Researcher: This site mixes greasy helical surface with charged side chains, so an antibody must cover the hydrocarbon without stranding the charges. The target is a transposase IS66 C-terminal domain-containing protein from Eubacteriales.

Its sequence: MIDTINGAKTSAIIYSIVETAKANHLKPFAYVQYLLEEIPKHMEDKDRSFLEDLLPWSEKLPAEIRKG

The starting antibody Fv: VH: QVQLQQSGPGLVKPSQTLSLTCTVAGGSISNGYYFWSWIRQPAGKGLEWIGRISSSGRTNYNPSLKSRVTISVDTSKNQFSLRLSSVTAEDTAVYYCAREYLLILYLSFFMDVWGKGTTVTVSS VL: AIRMTQSPSSLSASVGDRVTITCQASQDIGILLNWYQQKPGKAPKLLIYVADTLHTGVPSRFSGSGFGTDFTFTISSLQPEDIATYYCQQSITKSPTFGQGTKLEIK

Here is the predicted structure of the unmutated complex.
Amino acid sequence: MIDTINGAKTSAIIYSIVETAKANHLKPFAYVQYLLEEIPKHMEDKDRSFLEDLLPWSEKLPAEIRKG
Amino acid sequence: QVQLQQSGPGLVKPSQTLSLTCTVAGGSISNGYYFWSWIRQPAGKGLEWIGRISSSGRTNYNPSLKSRVTISVDTSKNQFSLRLSSVTAEDTAVYYCAREYLLILYLSFFMDVWGKGTTVTVSS
Amino acid sequence: AIRMTQSPSSLSASVGDRVTITCQASQDIGILLNWYQQKPGKAPKLLIYVADTLHTGVPSRFSGSGFGTDFTFTISSLQPEDIATYYCQQSITKSPTFGQGTKLEIK
Repeated sequence: MIDTINGAKTSAIIYSIVETAKANHLKPFAYVQYLLEEIPKHMEDKDRSFLEDLLPWSEKLPAEIRKG
Repeated sequence: QVQLQQSGPGLVKPSQTLSLTCTVAGGSISNGYYFWSWIRQPAGKGLEWIGRISSSGRTNYNPSLKSRVTISVDTSKNQFSLRLSSVTAEDTAVYYCAREYLLILYLSFFMDVWGKGTTVTVSS
Repeated sequence: AIRMTQSPSSLSASVGDRVTITCQASQDIGILLNWYQQKPGKAPKLLIYVADTLHTGVPSRFSGSGFGTDFTFTISSLQPEDIATYYCQQSITKSPTFGQGTKLEIK
């Protein structure tokens, strides 16, 4: 499963995002899904300020992503 | 090549406000991958992160300092500043400004450019 | 707050030695750990980010590894210019925290 450096790195990235969600009191699956939906919308933007809205502590995150 | 140039007084009286400024040279403070932070280090001790600000003015502060800290940005001057109110001798330290780079794949930061530091002494 | 504990607090080694410093996080941080070098009288300098990736211009004798709570920083062959204090730093929460530092000296 992690037979290549790229495969091992990809698994570590996803694991780390899940731990980030947990550390910031977010639902991990919902947060990952939200990132996958939102990042492509802005990939061509010259202004990268949307990234601060995606941070796990951002008040702009949908309320349903937060653990109640 | 981005450099951070620090300015501000090195001596502050107890109960006053410490005020430091950091000027970004060789780059724009408005870059969305970067956030601008302050870190301090008492003599012979470790590093304590104070806070960060984005070019849009959003801040995060160390909870232990939050009630006394204000970080601001002036994009027209390519500068960001630290104000720390009600200082005591415990606030004596070297103060660094730094650039934090946002790794989009990890949504995580590292501090890749540092100012040279300003020694601030809180003394009567 | 996530506590970062480094071991040892200080060490002495000879030029050419392999040096290992460890960092333990009080909770799982994935690979979101950075390493900084601070030479006496200077500002810190980023060496390694996300556990194992060398920052641009950092010599290949420096390396990092680890996952979860336990991380290792290694200098494969100590050079005189590597005298410094080394810090780990977690970046999983909005308020990053540093380890207490490891002071490295030449015997």

Modeller: Every structure and effect I describe comes from computed predictions, not measurements. Numbering runs sequentially along each chain, residues marked heavy or light are the antibody's, and each step is compared with the reference, the best design so far.

Researcher: Heavy Y33, in CDR-H1, hydrogen-bonds to target R48 and lies against L51. How would you describe the impact of Y33->D on binding?

Modeller: Positive, by the prediction, so this becomes the reference. Aspartate gives up target L51 but forms a salt bridge with R48. Pairing that charge is probably worth more than the ring's contact.

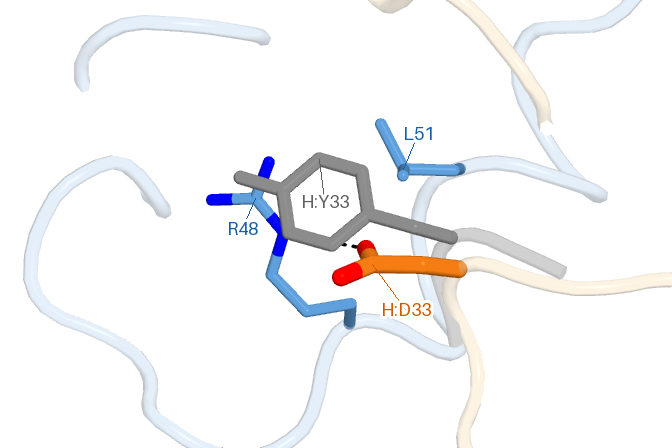
Heavy Y33->D near target R48 and L51, with the old side chain gray, the new one orange and target residues blue. Here and below, any dashes link polar atoms that lie close in one sampled model; the text counts only contacts that most of the models share.

Researcher: Heavy S56, in CDR-H2, hydrogen-bonds to target E52. Is S56->T a gain or a loss?

Modeller: Seemingly a wash in the model, so serine stays. Threonine keeps the bond, presumably because either hydroxyl serves. Heavy I104 also reaches target I39, without evident benefit.

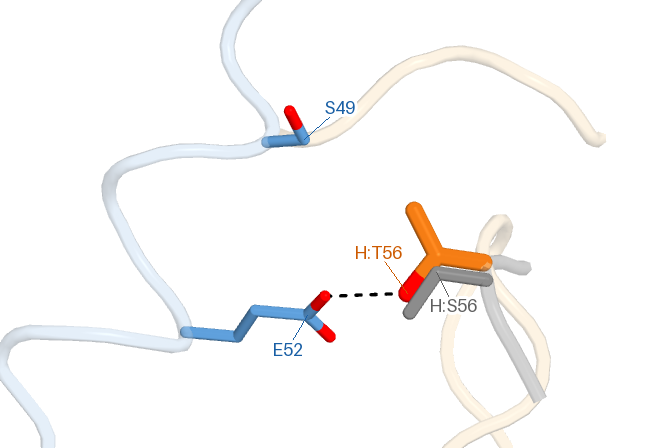
Heavy S56->T with target S49 and E52.

Researcher: Heavy R58 forms salt bridges with target E52 and D53, though near the like-charged K60. Heavy I104, in CDR-H3, touches target L51. Does R58->K/I104->R reduce affinity?

Modeller: No, predicted affinity seems steady, and the reference stands. Lysine touches target E52 without the bridges. The new arginine contacts target I39 and L51 but sits near the positive R48. With neighbouring contacts shifting too, gains and losses may cancel.

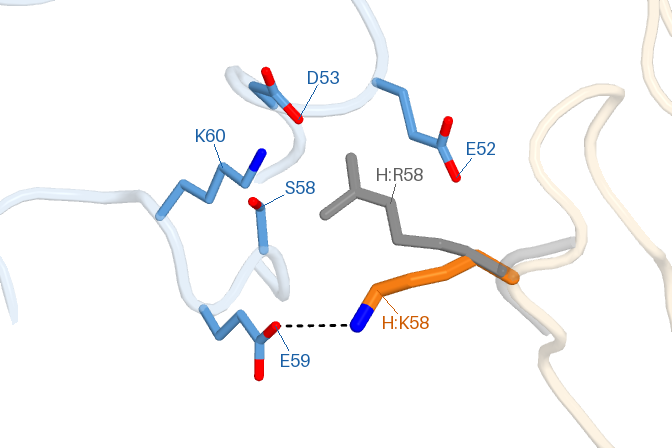
Heavy R58->K with target E52, D53, S58, E59 and K60.

Researcher: Predict the outcome for complex formation when heavy R58->Y alone replaces that bridging arginine.

Modeller: It is predicted to be essentially unaffected, so arginine stays. Tyrosine rests against target E52, losing the bridges but also the repulsion from K60. As with lysine, this suggests the bridges bring little net benefit.

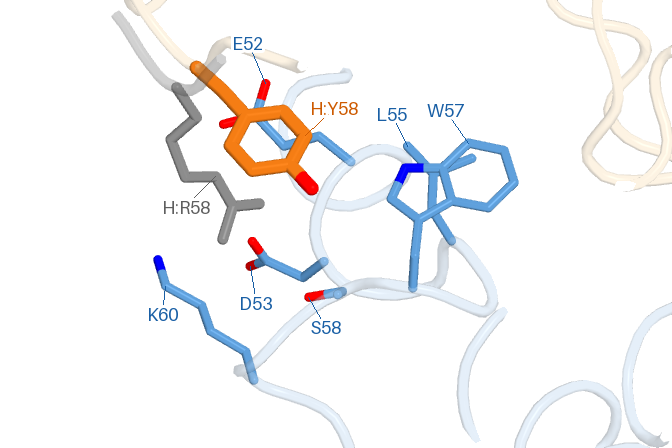
Heavy R58->Y with target E52, D53, L55, W57, S58 and K60.

Researcher: Light K94, in CDR-L3, lies against target W57. Would you expect K94->R to help engagement?

Modeller: No, modelled engagement seems unaffected, and lysine is kept. Arginine meets the same ring, probably offering a similar surface and charge.

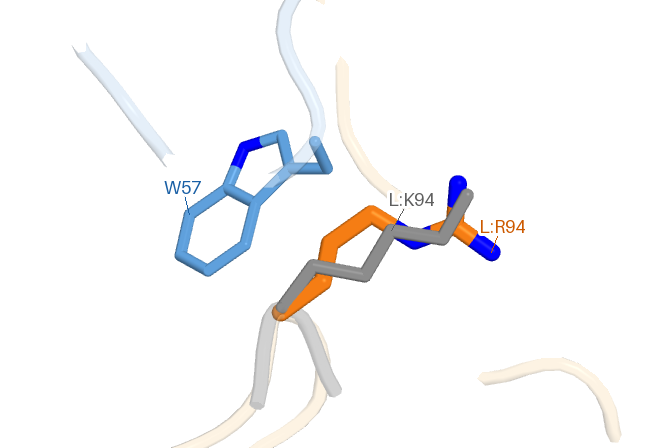
Light K94->R beside target W57.

Researcher: Light L32, in CDR-L1, rests on target S16. Suppose L32->G were introduced. What would happen to binding?

Modeller: It is predicted to weaken, so leucine stays. Glycine hardly reaches target S16, and light I92 loses target E19. Removing the side chain probably leaves a gap that new CDR-H3 contacts cannot offset.

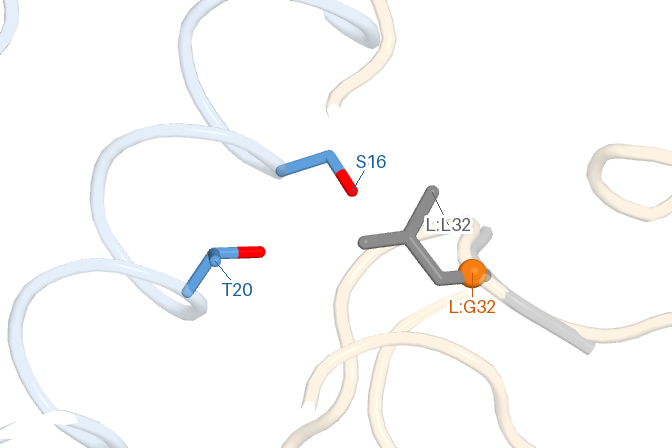
Light L32->G with target S16 and T20.

Researcher: Heavy F109, in CDR-H3, contacts target L55 and W57. What impact would F109->L have?

Modeller: Most likely positive, the model says, and this becomes the reference. Leucine keeps only target W57, but heavy L105 now reaches target I13 and heavy L107 reaches target I17. The smaller side chain may let the loop settle better against that helix.

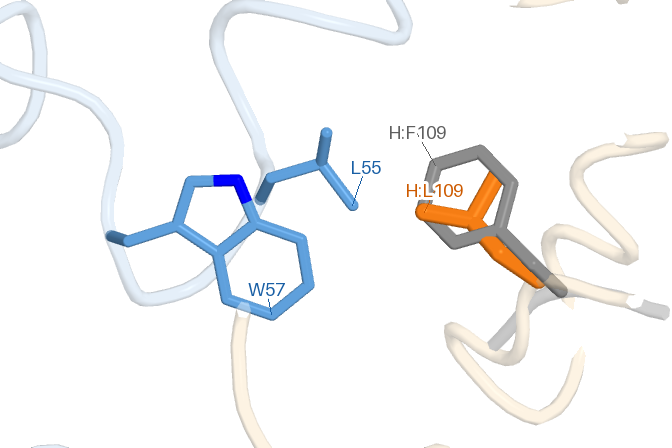
Heavy F109->L with target L55 and W57.

Researcher: Light D28 hydrogen-bonds to target Y15 and sits against the like-charged E19. Light I92 touches target E19, T20 and A23, with a backbone hydrogen bond to N24. Is D28->M/I92->R a gain or a loss?

Modeller: Neither, as predicted, so both are set aside. Methionine touches target Y15 and E19 without the hydrogen bond or repulsion, while arginine retains only T20. Charge relief might balance the lost contacts, but the changes cannot be separated.

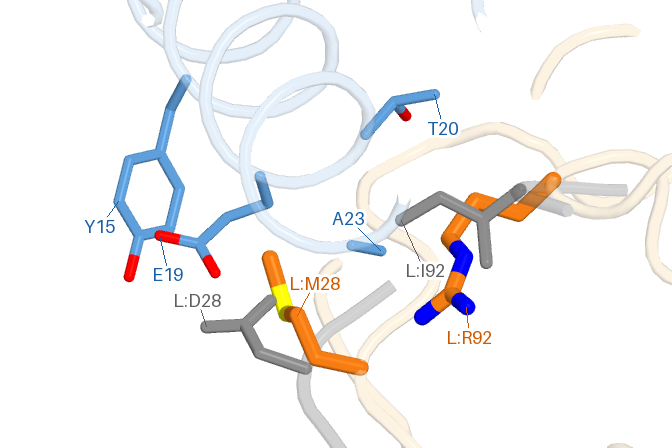
Light D28->M/I92->R with target Y15, E19, T20 and A23.

Researcher: Back to light K94, against target W57. Does K94->P reduce affinity?

Modeller: No, computed affinity holds steady, and the reference is unchanged. Proline also touches the tryptophan, so positive charge appears unnecessary here.

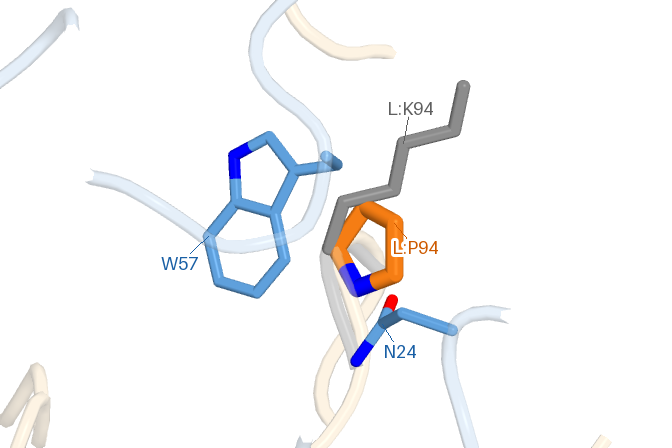
Light K94->P with target N24 and W57.

Researcher: Heavy N60, in CDR-H2, hydrogen-bonds to target W57, which heavy L109 also touches. What do you predict for N60->Y/L109->F?

Modeller: Complex formation is predicted to be disfavoured, so neither is kept. Tyrosine contacts target W57 and hydrogen-bonds to E52 instead. Phenylalanine regains target L55, but heavy F35 loses it, and heavy L107 loses target I17 and Y31. Undoing the earlier gain at heavy 109 could explain this, leaving tyrosine's own effect uncertain.

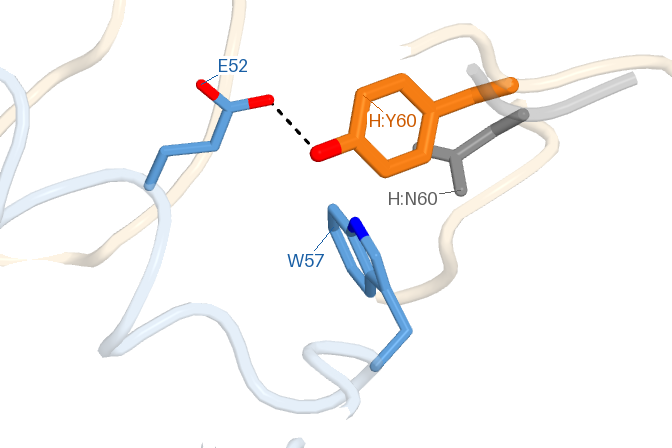
Heavy N60->Y with target E52 and W57.

Researcher: Light G30 only grazes target Y15 and S16, while light L32 rests on S16. Would G30->S/L32->Y help engagement?

Modeller: No, it is expected to hinder engagement, and the reference stands. Serine reaches target E19, and tyrosine touches T20 and hydrogen-bonds to the S16 backbone. However, light D28 loses target Y15 and E19. The added bulk may displace CDR-L1, though either change could be responsible.

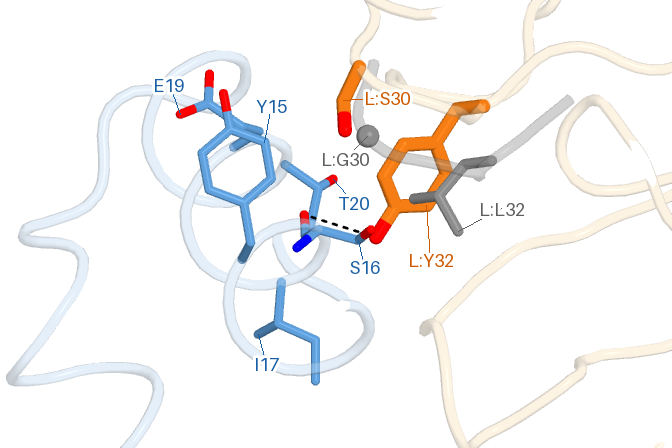
Light G30->S/L32->Y with target Y15, S16, I17, E19 and T20.

Researcher: Heavy L107, in CDR-H3, contacts target I17, Y31 and L35, and light K94 meets target W57. What would happen with heavy L107->A/light K94->S?

Modeller: Predicted binding weakens, so both are dropped. Serine still touches target W57, but alanine only brushes Y31, L55 and P56. Since light 94 tolerated other changes, I suspect the emptied hydrophobic space, although this step does not isolate it.

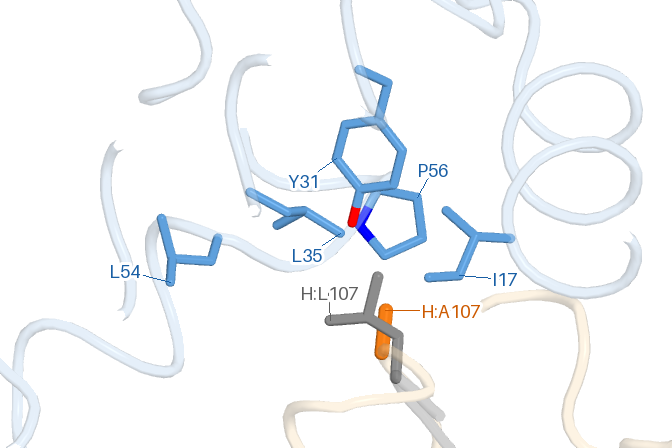
Heavy L107->A with target I17, Y31, L35, L54 and P56.

Researcher: Take that same leucine, against target I17, Y31 and L35, plus light I31, whose backbone hydrogen-bonds to target S16. What is the impact of heavy L107->M/light I31->V?

Modeller: Positive in the prediction, making this the reference. Methionine contacts target L35, L54 and L55, while valine keeps the backbone bond and touches A12. Heavy I104 gains target M43, and the light G68 backbone bonds to target Y15. Flexible methionine may fit the leucine cluster better, but the credit belongs to the pair.

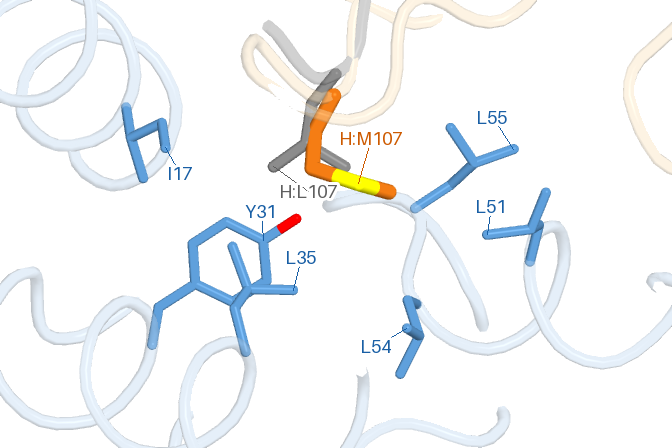
Heavy L107->M with target I17, Y31, L35, L51, L54 and L55.

Researcher: Heavy M107 now sits among target L35, L54 and L55. Is M107->G a gain or a loss?

Modeller: A large predicted loss, so methionine stays. Glycine scarcely meets target L55, and heavy L102, I104 and L105 also lose contacts. A sizeable hydrophobic side chain here probably anchors the loop, which fits the alanine result too.

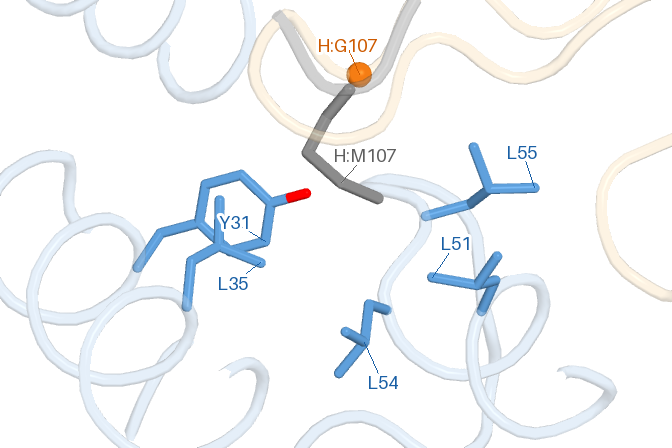
Heavy M107->G with target Y31, L35, L51, L54 and L55.

Researcher: Heavy L105, in CDR-H3, touches target I13. Does L105->I reduce affinity?

Modeller: No, predicted affinity seems steady, and leucine remains. Isoleucine keeps target I13 and adds I5, but heavy I104 loses target M43 and light V31 loses target A12. It looks like an even trade.

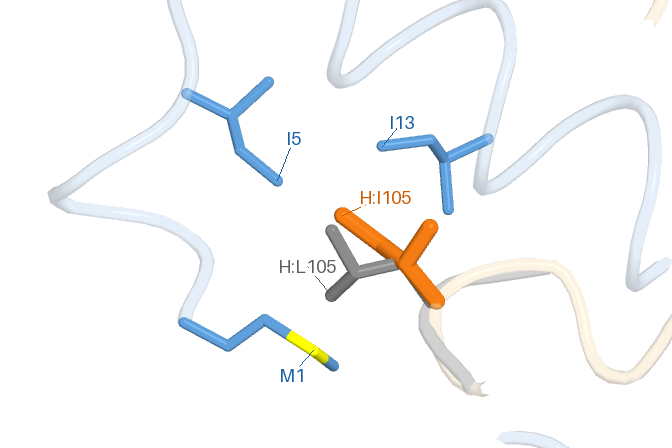
Heavy L105->I with target M1, I5 and I13.

Researcher: Which design is best overall?

Modeller: The one carrying heavy Y33->D/L107->M/F109->L and light I31->V. It is predicted to bind far better than the start, with a confidently modelled interface.

Its sequence: VH: QVQLQQSGPGLVKPSQTLSLTCTVAGGSISNGDYFWSWIRQPAGKGLEWIGRISSSGRTNYNPSLKSRVTISVDTSKNQFSLRLSSVTAEDTAVYYCAREYLLILYMSLFMDVWGKGTTVTVSS VL: AIRMTQSPSSLSASVGDRVTITCQASQDIGVLLNWYQQKPGKAPKLLIYVADTLHTGVPSRFSGSGFGTDFTFTISSLQPEDIATYYCQQSITKSPTFGQGTKLEIK

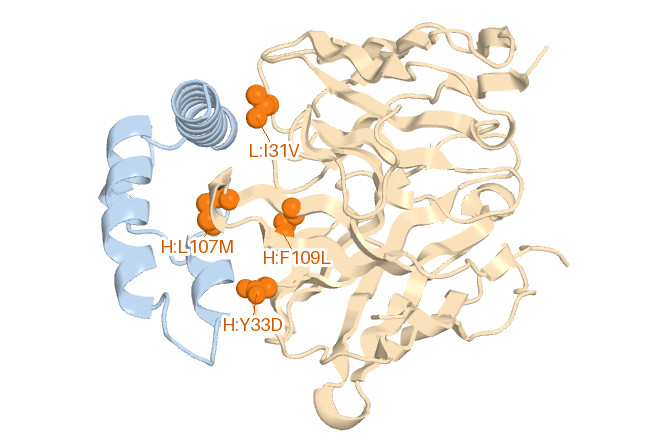
The final complex, target pale blue and binder pale orange, with side chains that differ from the start as orange spheres.

Researcher: What does this target want from a binder?

Modeller: The predictions favour a hydrophobic CDR-H3, with methionine at heavy 107 against target L35, L54 and L55, and leucine rather than phenylalanine at heavy 109 beside W57. At the polar edge, they favour aspartate at heavy 33 to pair with target R48. Small hydroxyl side chains at heavy 54 and 56 bond to target E52. Along the target helix bearing A12 and S16, the preferred design has valine at light 31 and leucine at light 32.

Heavy 58 and light 94 appear tolerant. The predictions argue against stripping the side chain from heavy 107 or light 32 and, less cleanly, against enlarging light 30 and 32 together.